# A nanobody against a bacterial MIP18 family-like protein

The target is a bacterial MIP18 family-like domain-containing protein, and the binder is a nanobody.

Target sequence: MRTELNEVEKRVVEELKKVKDPETGSDIVSLGLVYGMTIEGSYAEIWVSFARRLNVCPFCKAIGWTMIDKITRDIVARLEAMGFRRIKVVESINPSIAYYGGEEEG

Starting nanobody: QVQLVESGGGLVQAGGSLRLSCAASGFTVETTNPYWYRQAPGKEREWVAAIFWYVDKAEYADSVKGRFTISRDNAKNTVYLQMNSLKPEDTAVYYCYVYRGRHYWGQGTQVTVSA

Co-folded model of the target and the binder:
């Protein structure tokens, strides 16, 4: 039974708390957007819940993709700075949606 | 080595209940985001429910909210779908699913709801 983050997961969460949602100015962890992670050696897989932004309207959909891209690039840059060499950012509702590091790379 | 085996499907009358189980091996359910999907004949596979371990939340498709409950038993490494107030439109093959670097699907279990 595991209710605590391990040391690497804690470090990843601390970095993710620095990633701001440009729309609200709040970090993505505080906003409840991070739904999970899988960390194995130099591999990091971050689960995010961004899809809700894409389903409101066509105009909101276009703006939502721009914001998702900005947030995703920030996540990836911070994880690269931590030393991760293979990074995925996937949608929590549908992990077939990869915002970064799609399956074709593997 | 990741393996998912669903069970608990069957024939039930409308208004009835079933509990589906998904026994997992090769990974720990507690730190994974398990899903249930379903596919009715002639239809696309659709998402039903998921648990997200980091936020400790369950989420549901609108069509099943209030009737279905996803849960897990970490000691048994098993995911459940409790289905109450079943309707004929719930008839489908139900699949357990996880993503861990790649997609893993169970074999599916048939649920048939008669009027």
């Amino acid at each position: 039974m595991r209710t605590e983050l391990n040391e690497v997961e804690k470090r990843v969460v601390e970095e993710l708390k620095k990633v701001k949602d440009p729309e609200t100015g709040s970090d993505i962890v505080s906003l409840g957007l991070v739904y999970g992670m899988t960390i194995e050696g130099s591999y990091a897989e971050i689960w995010v819940s961004f899809a809700r932004r894409l389903n409101v309207c066509p105009f909101c959909k276009a703006i939502g993709w721009t914001m998702i891209d900005k947030i995703t690039r920030d996540i990836v840059a911070r994880l690269e700075a931590m030393g991760f060499r293979r990074i995925k950012v996937v949608e929590s509702i549908n992990p077939s949606i990869a915002y970064y590091g799609g399956e074709e790379e593997g | 080595q990741v393996q998912l085996v669903e069970s608990g499907g069957g024939l039930v009358q409308a208004g009835g209940s079933l509990r589906l189980s998904c026994a997992a091996s090769g990974f720990t359910v507690e730190t994974t985001n398990p899903y249930w999907y379903r596919q009715a004949p002639g239809k696309e596979r659709e998402w039903v429910a998921a648990i997200f371990w980091y936020v400790d939340k369950a989420e549901y498709a609108d069509s099943v909210k209030g009737r279905f409950t996803i849960s897990r038993d970490n000691a048994k490494n098993t995911v459940y779908l409790q289905m109450n107030s079943l309707k004929p439109e719930d008839t489908a093959v139900y699949y357990c699913y996880v993503y861990r670097g790649r997609h893993y699907w169970g074999q599916g279990t048939q649920v048939t709801v008669s009027a």

Residues are numbered sequentially along each chain, not by an antibody scheme. All structures and binding outcomes here come from computation, not measurement.

The starting design uses all three binding loops. In CDR1, N33 and Y35 rest on target W47, and Y35 also hydrogen-bonds to the backbone of target S92. In CDR2, F52 lies against target Y35 and S92, while Y54 nestles among target L5, V13, V34, Y35 and M37. CDR3 reaches the charged strand residues E40, E45 and K88 of the target. This design is the first parent sequence, and any mutant that improves on its parent replaces it.

## Mutant 1

Changing T to V at position 31 and F to N at position 52 sharply decreases predicted affinity. No reliable pose emerges. T31 only grazes target R2, whereas F52 covers target Y35 and S92, so replacing its ring with a small amide is a plausible cause.

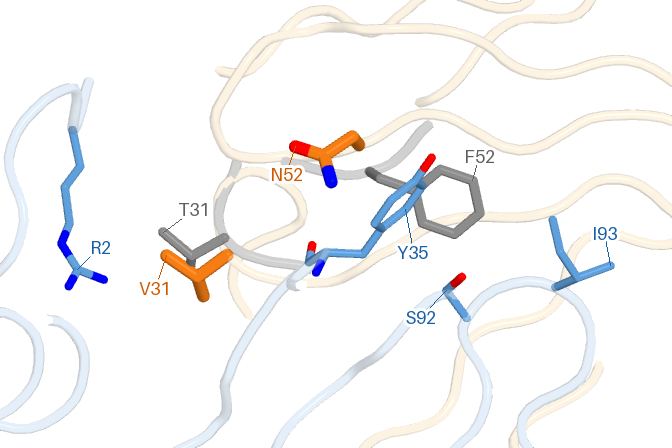
F52N and T31V overlaid on the parent's pose near target R2, Y35 and S92, with old side chains gray, new ones orange and target residues blue. Dashes in these pictures mark polar contacts in a single prediction; the text goes by what most predictions agree on, which may be fewer bonds.

## Mutant 2

With E to Q at position 30 and N to D at position 33, predicted affinity decreases steeply. The pose becomes uncertain. In the parent, E30 touches target M1 and hydrogen-bonds to the backbone of target R2. Position 33 adjoins target W47, where a new charge may be costly to bury.

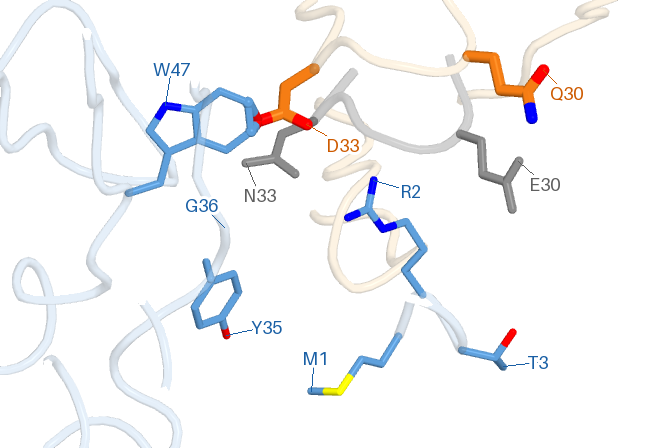
N33D and E30Q with target M1, R2 and W47.

## Mutant 3

T to L at position 31 and E to H at position 59 bring a large decrease in predicted affinity. The complex cannot be modelled confidently. E59 hydrogen-bonds to target Y35 and forms a salt bridge with target R52, a charge pairing that histidine cannot reproduce.

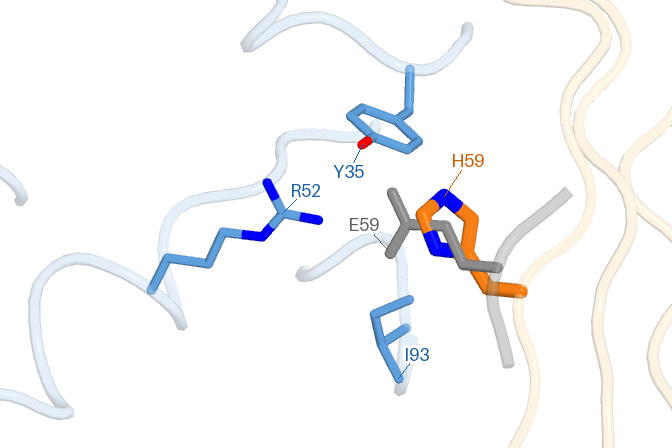
E59H with target Y35, R52 and I93.

## Mutant 4

Predicted affinity decreases greatly with F to A at position 52 and Y to V at position 99. Two rings disappear together, leaving no dependable pose. Valine is probably too short to replace Y99, which spans target E45, W47 and P95 and hydrogen-bonds to target K88.

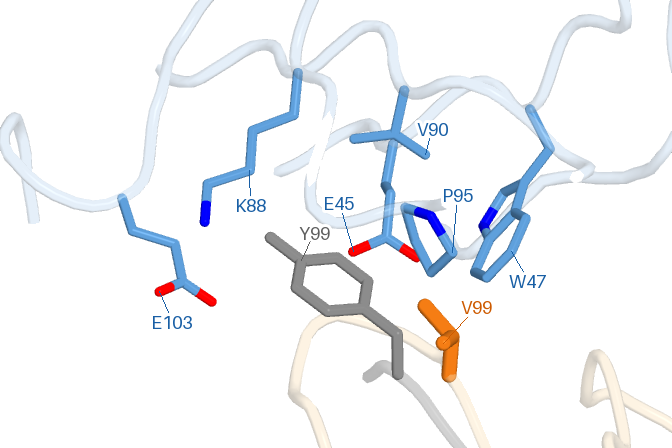
Y99V overlaid on the parent's pose near target E45, W47, K88 and P95.

## Mutant 5

Three CDR2 mutations, Y to F at position 54, D to E at position 56 and K to I at position 57, increase predicted affinity. F54 keeps the tyrosine's contacts, adds target M1 and V29, and makes backbone hydrogen bonds with target R2 and Y35. Shedding the hydroxyl plausibly suits this greasy pocket.

The longer E56 reaches target M1 and R2, where aspartate had no steady contact. I57 settles against target Y35, which lysine merely brushed, and binder E30 gains a salt bridge with target R2. The credit cannot be divided, and all three mutations enter the parent sequence.

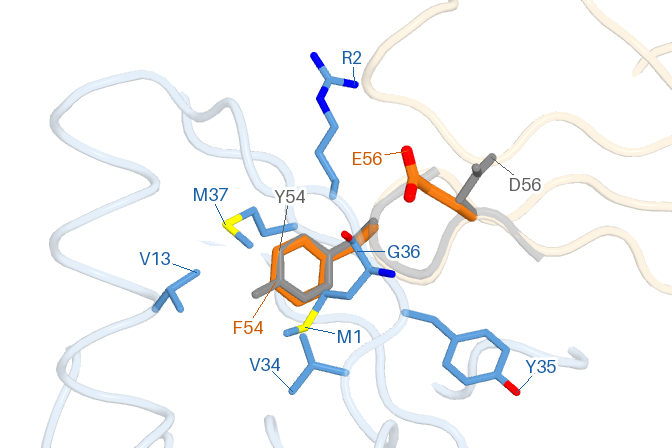
Y54F and D56E with target M1, R2, V13, V34 and M37.

## Mutant 6

Combining N to L at position 33, V to F at position 55 and E to Y at position 59 decreases predicted affinity sharply. No convincing pose remains. The larger side chains may crowd target W47 and Y35, and tyrosine cannot keep E59's salt bridge with target R52.

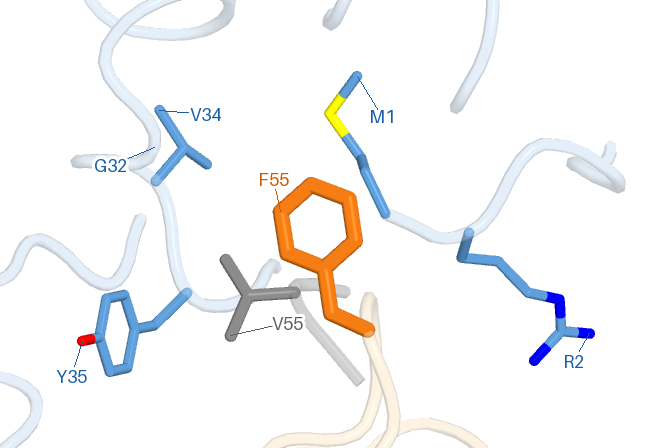
V55F overlaid on the parent's pose near target G32, V34 and Y35.

## Mutant 7

For T to Y at position 31 with Y to V at position 99, predicted affinity decreases markedly. Y31 gains contact with target R2. V99 still touches target W47 and P95, but loses target E45 and V90 and the hydrogen bond to target K88, suggesting that reach matters here.

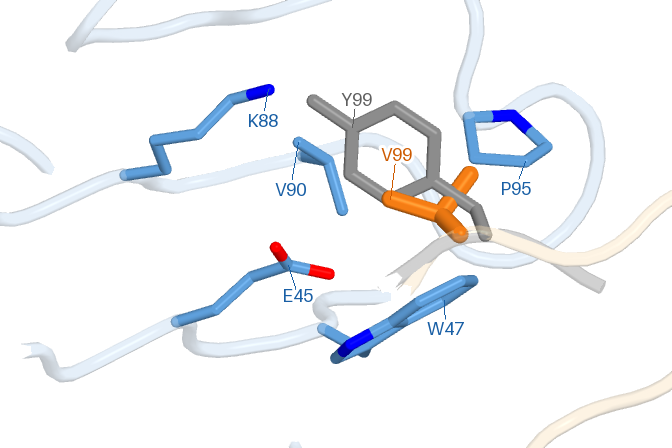
Y99V with target E45, W47, K88, V90 and P95.

## Mutant 8

F to Y at position 52, F to L at position 54 and R to L at position 100 cause a steep decrease in predicted affinity. Without a trustworthy pose, the cause is uncertain. Leucine may underfill the pocket around position 54, and at position 100 it cannot pair with target E40.

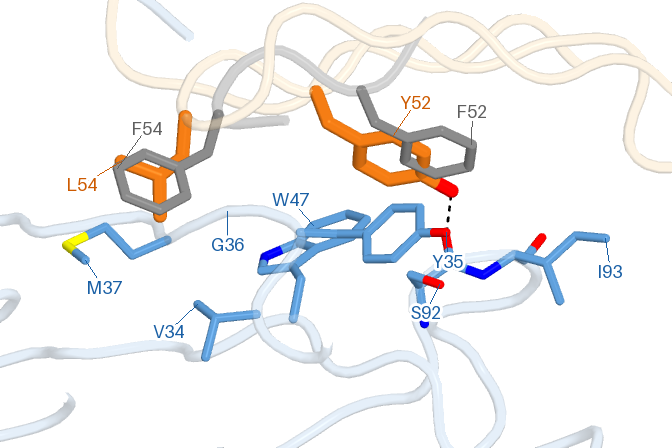
F54L and F52Y with target V34, Y35, M37 and S92.

## Mutant 9

Predicted affinity decreases with Y to H at position 35 and E to H at position 56. H35 keeps the hydrogen bond to target S92 but trades target W47 and P95 for I93. H56 loses target R2, as does the salt bridge from binder E30. Weaker packing and poorer charge pairing may both contribute.

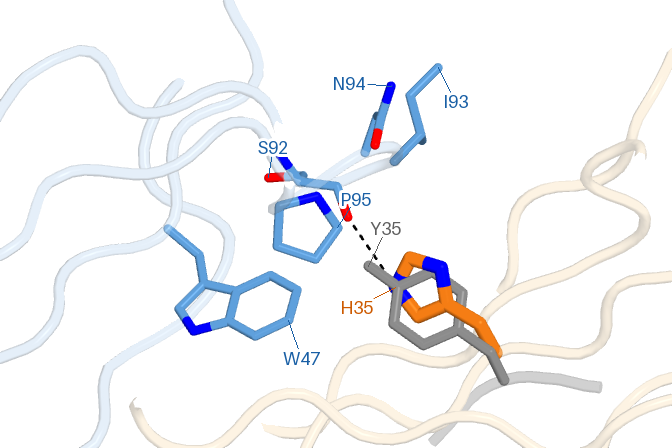
Y35H with target W47, S92, I93 and P95.

## Mutant 10

In CDR3, Y to R at position 99 and G to R at position 101 increase predicted affinity. R99 gives up target V90 and the bond to target K88, but stays against target W47, forms a salt bridge with target E45 and hydrogen-bonds to the backbone of target P95. R101 exchanges glycine's backbone bonds to target E45 and K88 for contact with target Y43 and a salt bridge with target E40.

Pairing with these glutamates apparently outweighs the nearby positive charges of target K88 and R86. Both arginines join the parent sequence.

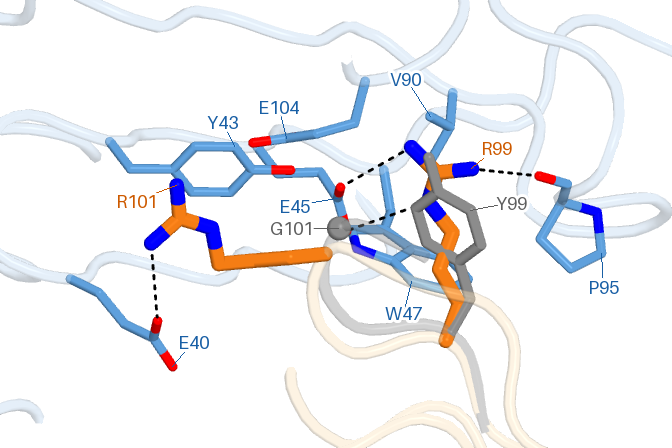
Y99R and G101R with target E40, Y43, E45, W47 and P95.

## Mutant 11

R to F at position 99 and R to G at position 101 decrease predicted affinity. F99 covers target E45, W47, V90 and P95, and G101 recovers its backbone bonds. Both salt bridges vanish, however, and the restored contacts seem not to compensate.

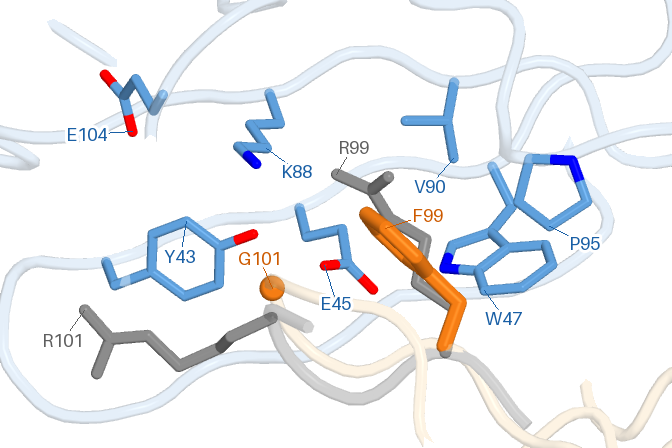
R99F and R101G with target Y43, E45, W47, K88 and V90.

## Mutant 12

With Y to H at position 35 and F to W at position 54, the decrease in predicted affinity is large. H35 loses target W47. W54 touches target E9 and G36 but loses target M1, V13, V29 and V34, along with the backbone bond to target Y35. Tryptophan appears too bulky to sit as phenylalanine does.

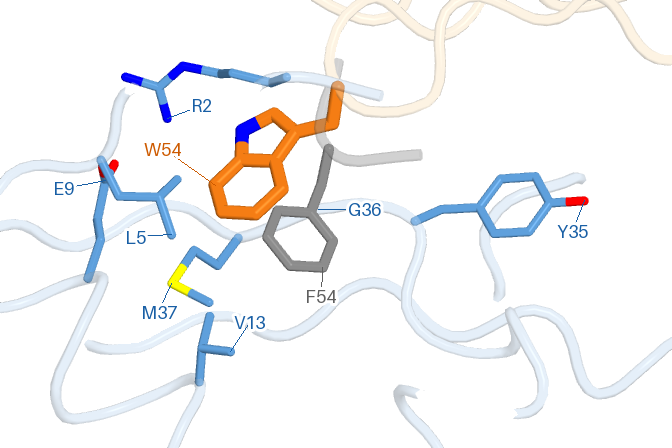
F54W with target L5, E9, V13, Y35 and G36.

## Mutant 13

Y to L at position 35 and R to Q at position 101 lead to a decrease in predicted affinity. L35 still contacts target W47 and P95 but cannot hydrogen-bond to target S92. Q101 hydrogen-bonds to target E40 and R86, yet forfeits the salt bridge. Either loss could be responsible.

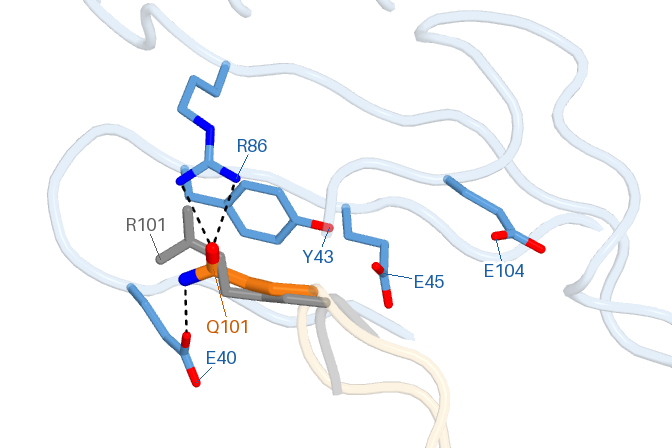
R101Q with target E40, Y43 and R86.

## Mutant 14

Predicted affinity decreases with Y to F at position 35, R to W at position 99 and R to Y at position 100. F35 loses the bond to target S92. W99 and Y100 offer hydrogen bonds to target E45 and E40 in place of salt bridges, probably a weaker match for these acids.

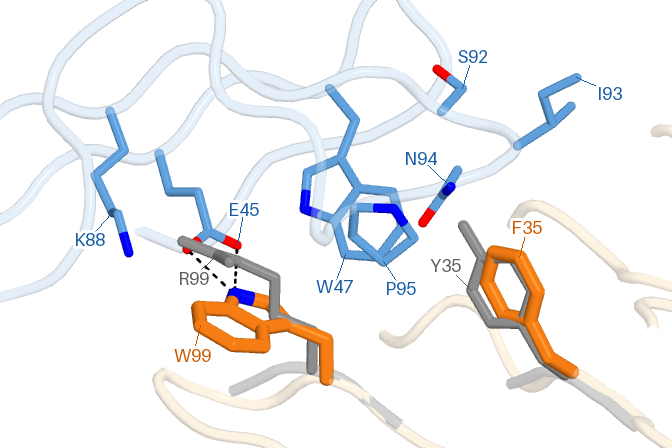
R99W and Y35F with target E45, W47, S92 and P95.

## Mutant 15

V to T at position 55 and R to K at position 100 decrease predicted affinity sharply. T55 still touches target Y35, though binder F54 loses its backbone bond to that residue. K100 scarcely reaches target E40, so positive charge alone does not preserve the salt bridge. These contacts only partly explain so large a drop.

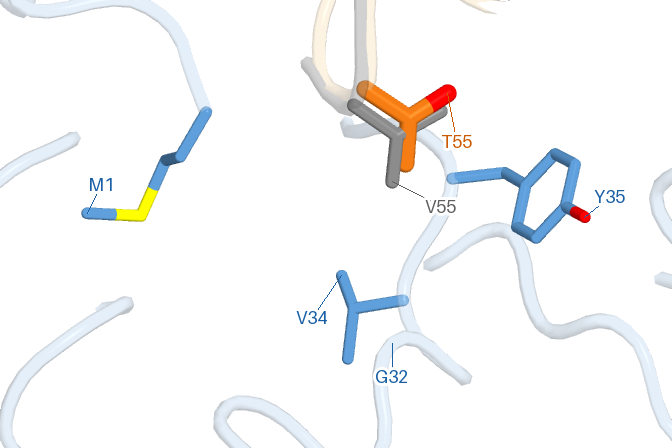
V55T with target G32, V34 and Y35.

## Mutant 16

Together, V to L at position 55, R to P at position 101 and H to T at position 103 greatly decrease predicted affinity. L55 adds contacts with target G32 and V34, while T103 loses histidine's faint ones. P101 keeps target Y43 but loses the salt bridge with target E40. Proline may also distort CDR3, since binder R99 loses its bond to target P95.

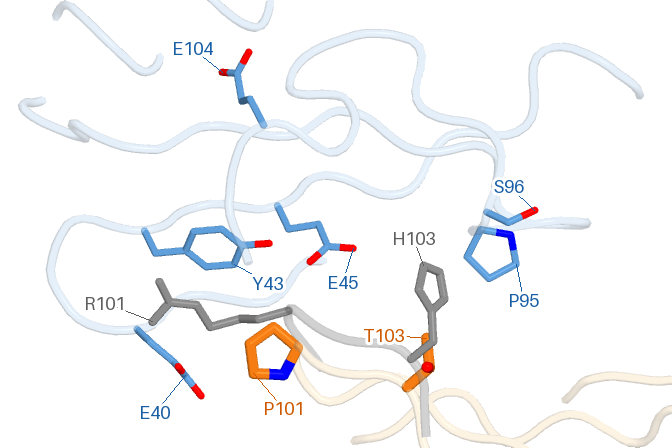
R101P and H103T with target E40, Y43, P95 and S96.

## Mutant 17

With Y to F at position 35 and R to I at position 99, predicted affinity decreases. Both new side chains lie against target W47 and P95, but the hydrogen bonds to the target backbone and the salt bridge with target E45 are gone. Nonpolar contact alone seems insufficient here.

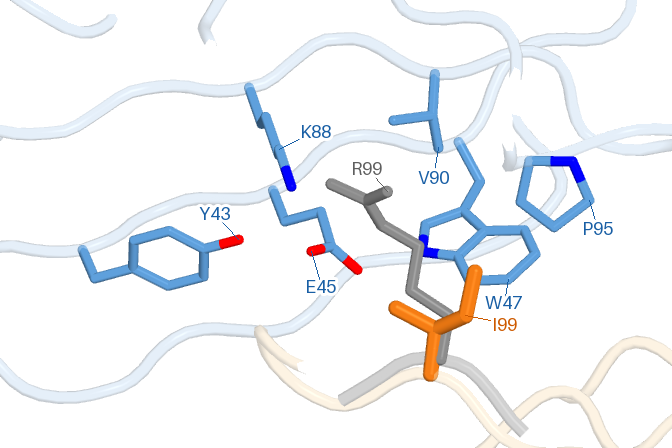
R99I with target E45, W47 and P95.

## Mutant 18

R to T at position 99 and R to Y at position 101 produce a large decrease in predicted affinity. No credible pose is found. Neither residue can form the parent's salt bridges with target E45 and E40, which probably help hold CDR3 in place.

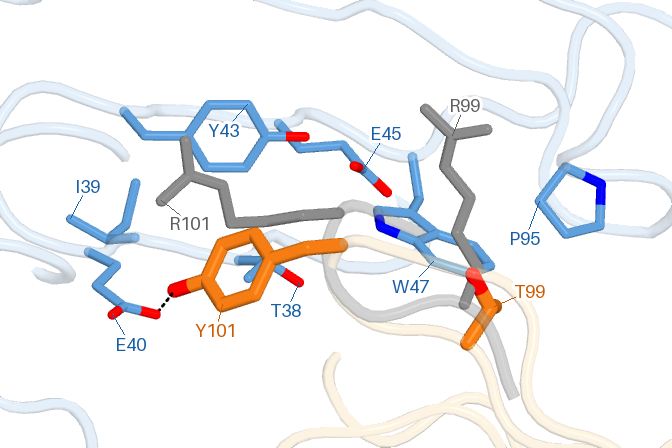
R99T and R101Y with target E40, Y43, E45 and W47.

## What this target wants from a binder

The best design is mutant 10, which carries F54, E56, I57, R99 and R101. Its interface is modelled confidently, and its predicted affinity is far above that of the starting design.

Final nanobody: QVQLVESGGGLVQAGGSLRLSCAASGFTVETTNPYWYRQAPGKEREWVAAIFWFVEIAEYADSVKGRFTISRDNAKNTVYLQMNSLKPEDTAVYYCYVRRRRHYWGQGTQVTVSA

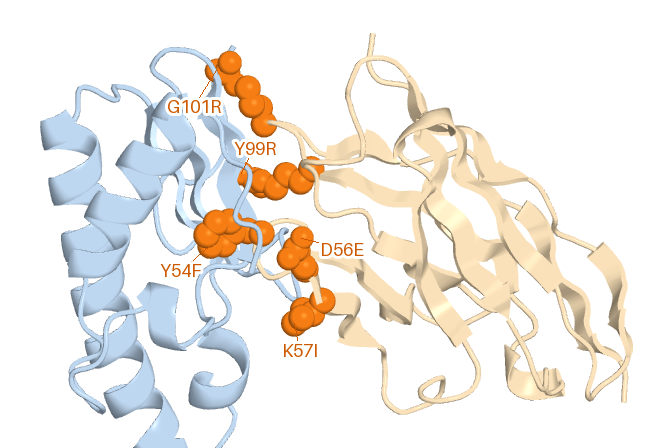
The final complex, with the target pale blue, the binder pale orange and side chains that differ from the start as orange spheres.

Every mutant combines several mutations, so preferences at single positions are inferences. In CDR2, the predictions favor phenylalanine at position 54 for the target's hydrophobic pocket, with F52, V55 and I57 around target Y35. They favor glutamates at positions 30 and 56 near target R2, and at position 59 to hydrogen-bond with target Y35.

In CDR1, they favor N33 beside target W47, and tyrosine at position 35, which both covers that ring and bonds to the backbone of target S92. In CDR3, they favor arginines at positions 99, 100 and 101, long enough to pair with target E45 and E40.

The predictions argue against leucine or tryptophan at position 54, short side chains at position 99, and neutralizing the CDR3 arginines. Even conservative replacements deserve caution, since every mutant altering T31, F52, V55 or E59 has much lower predicted affinity than its parent.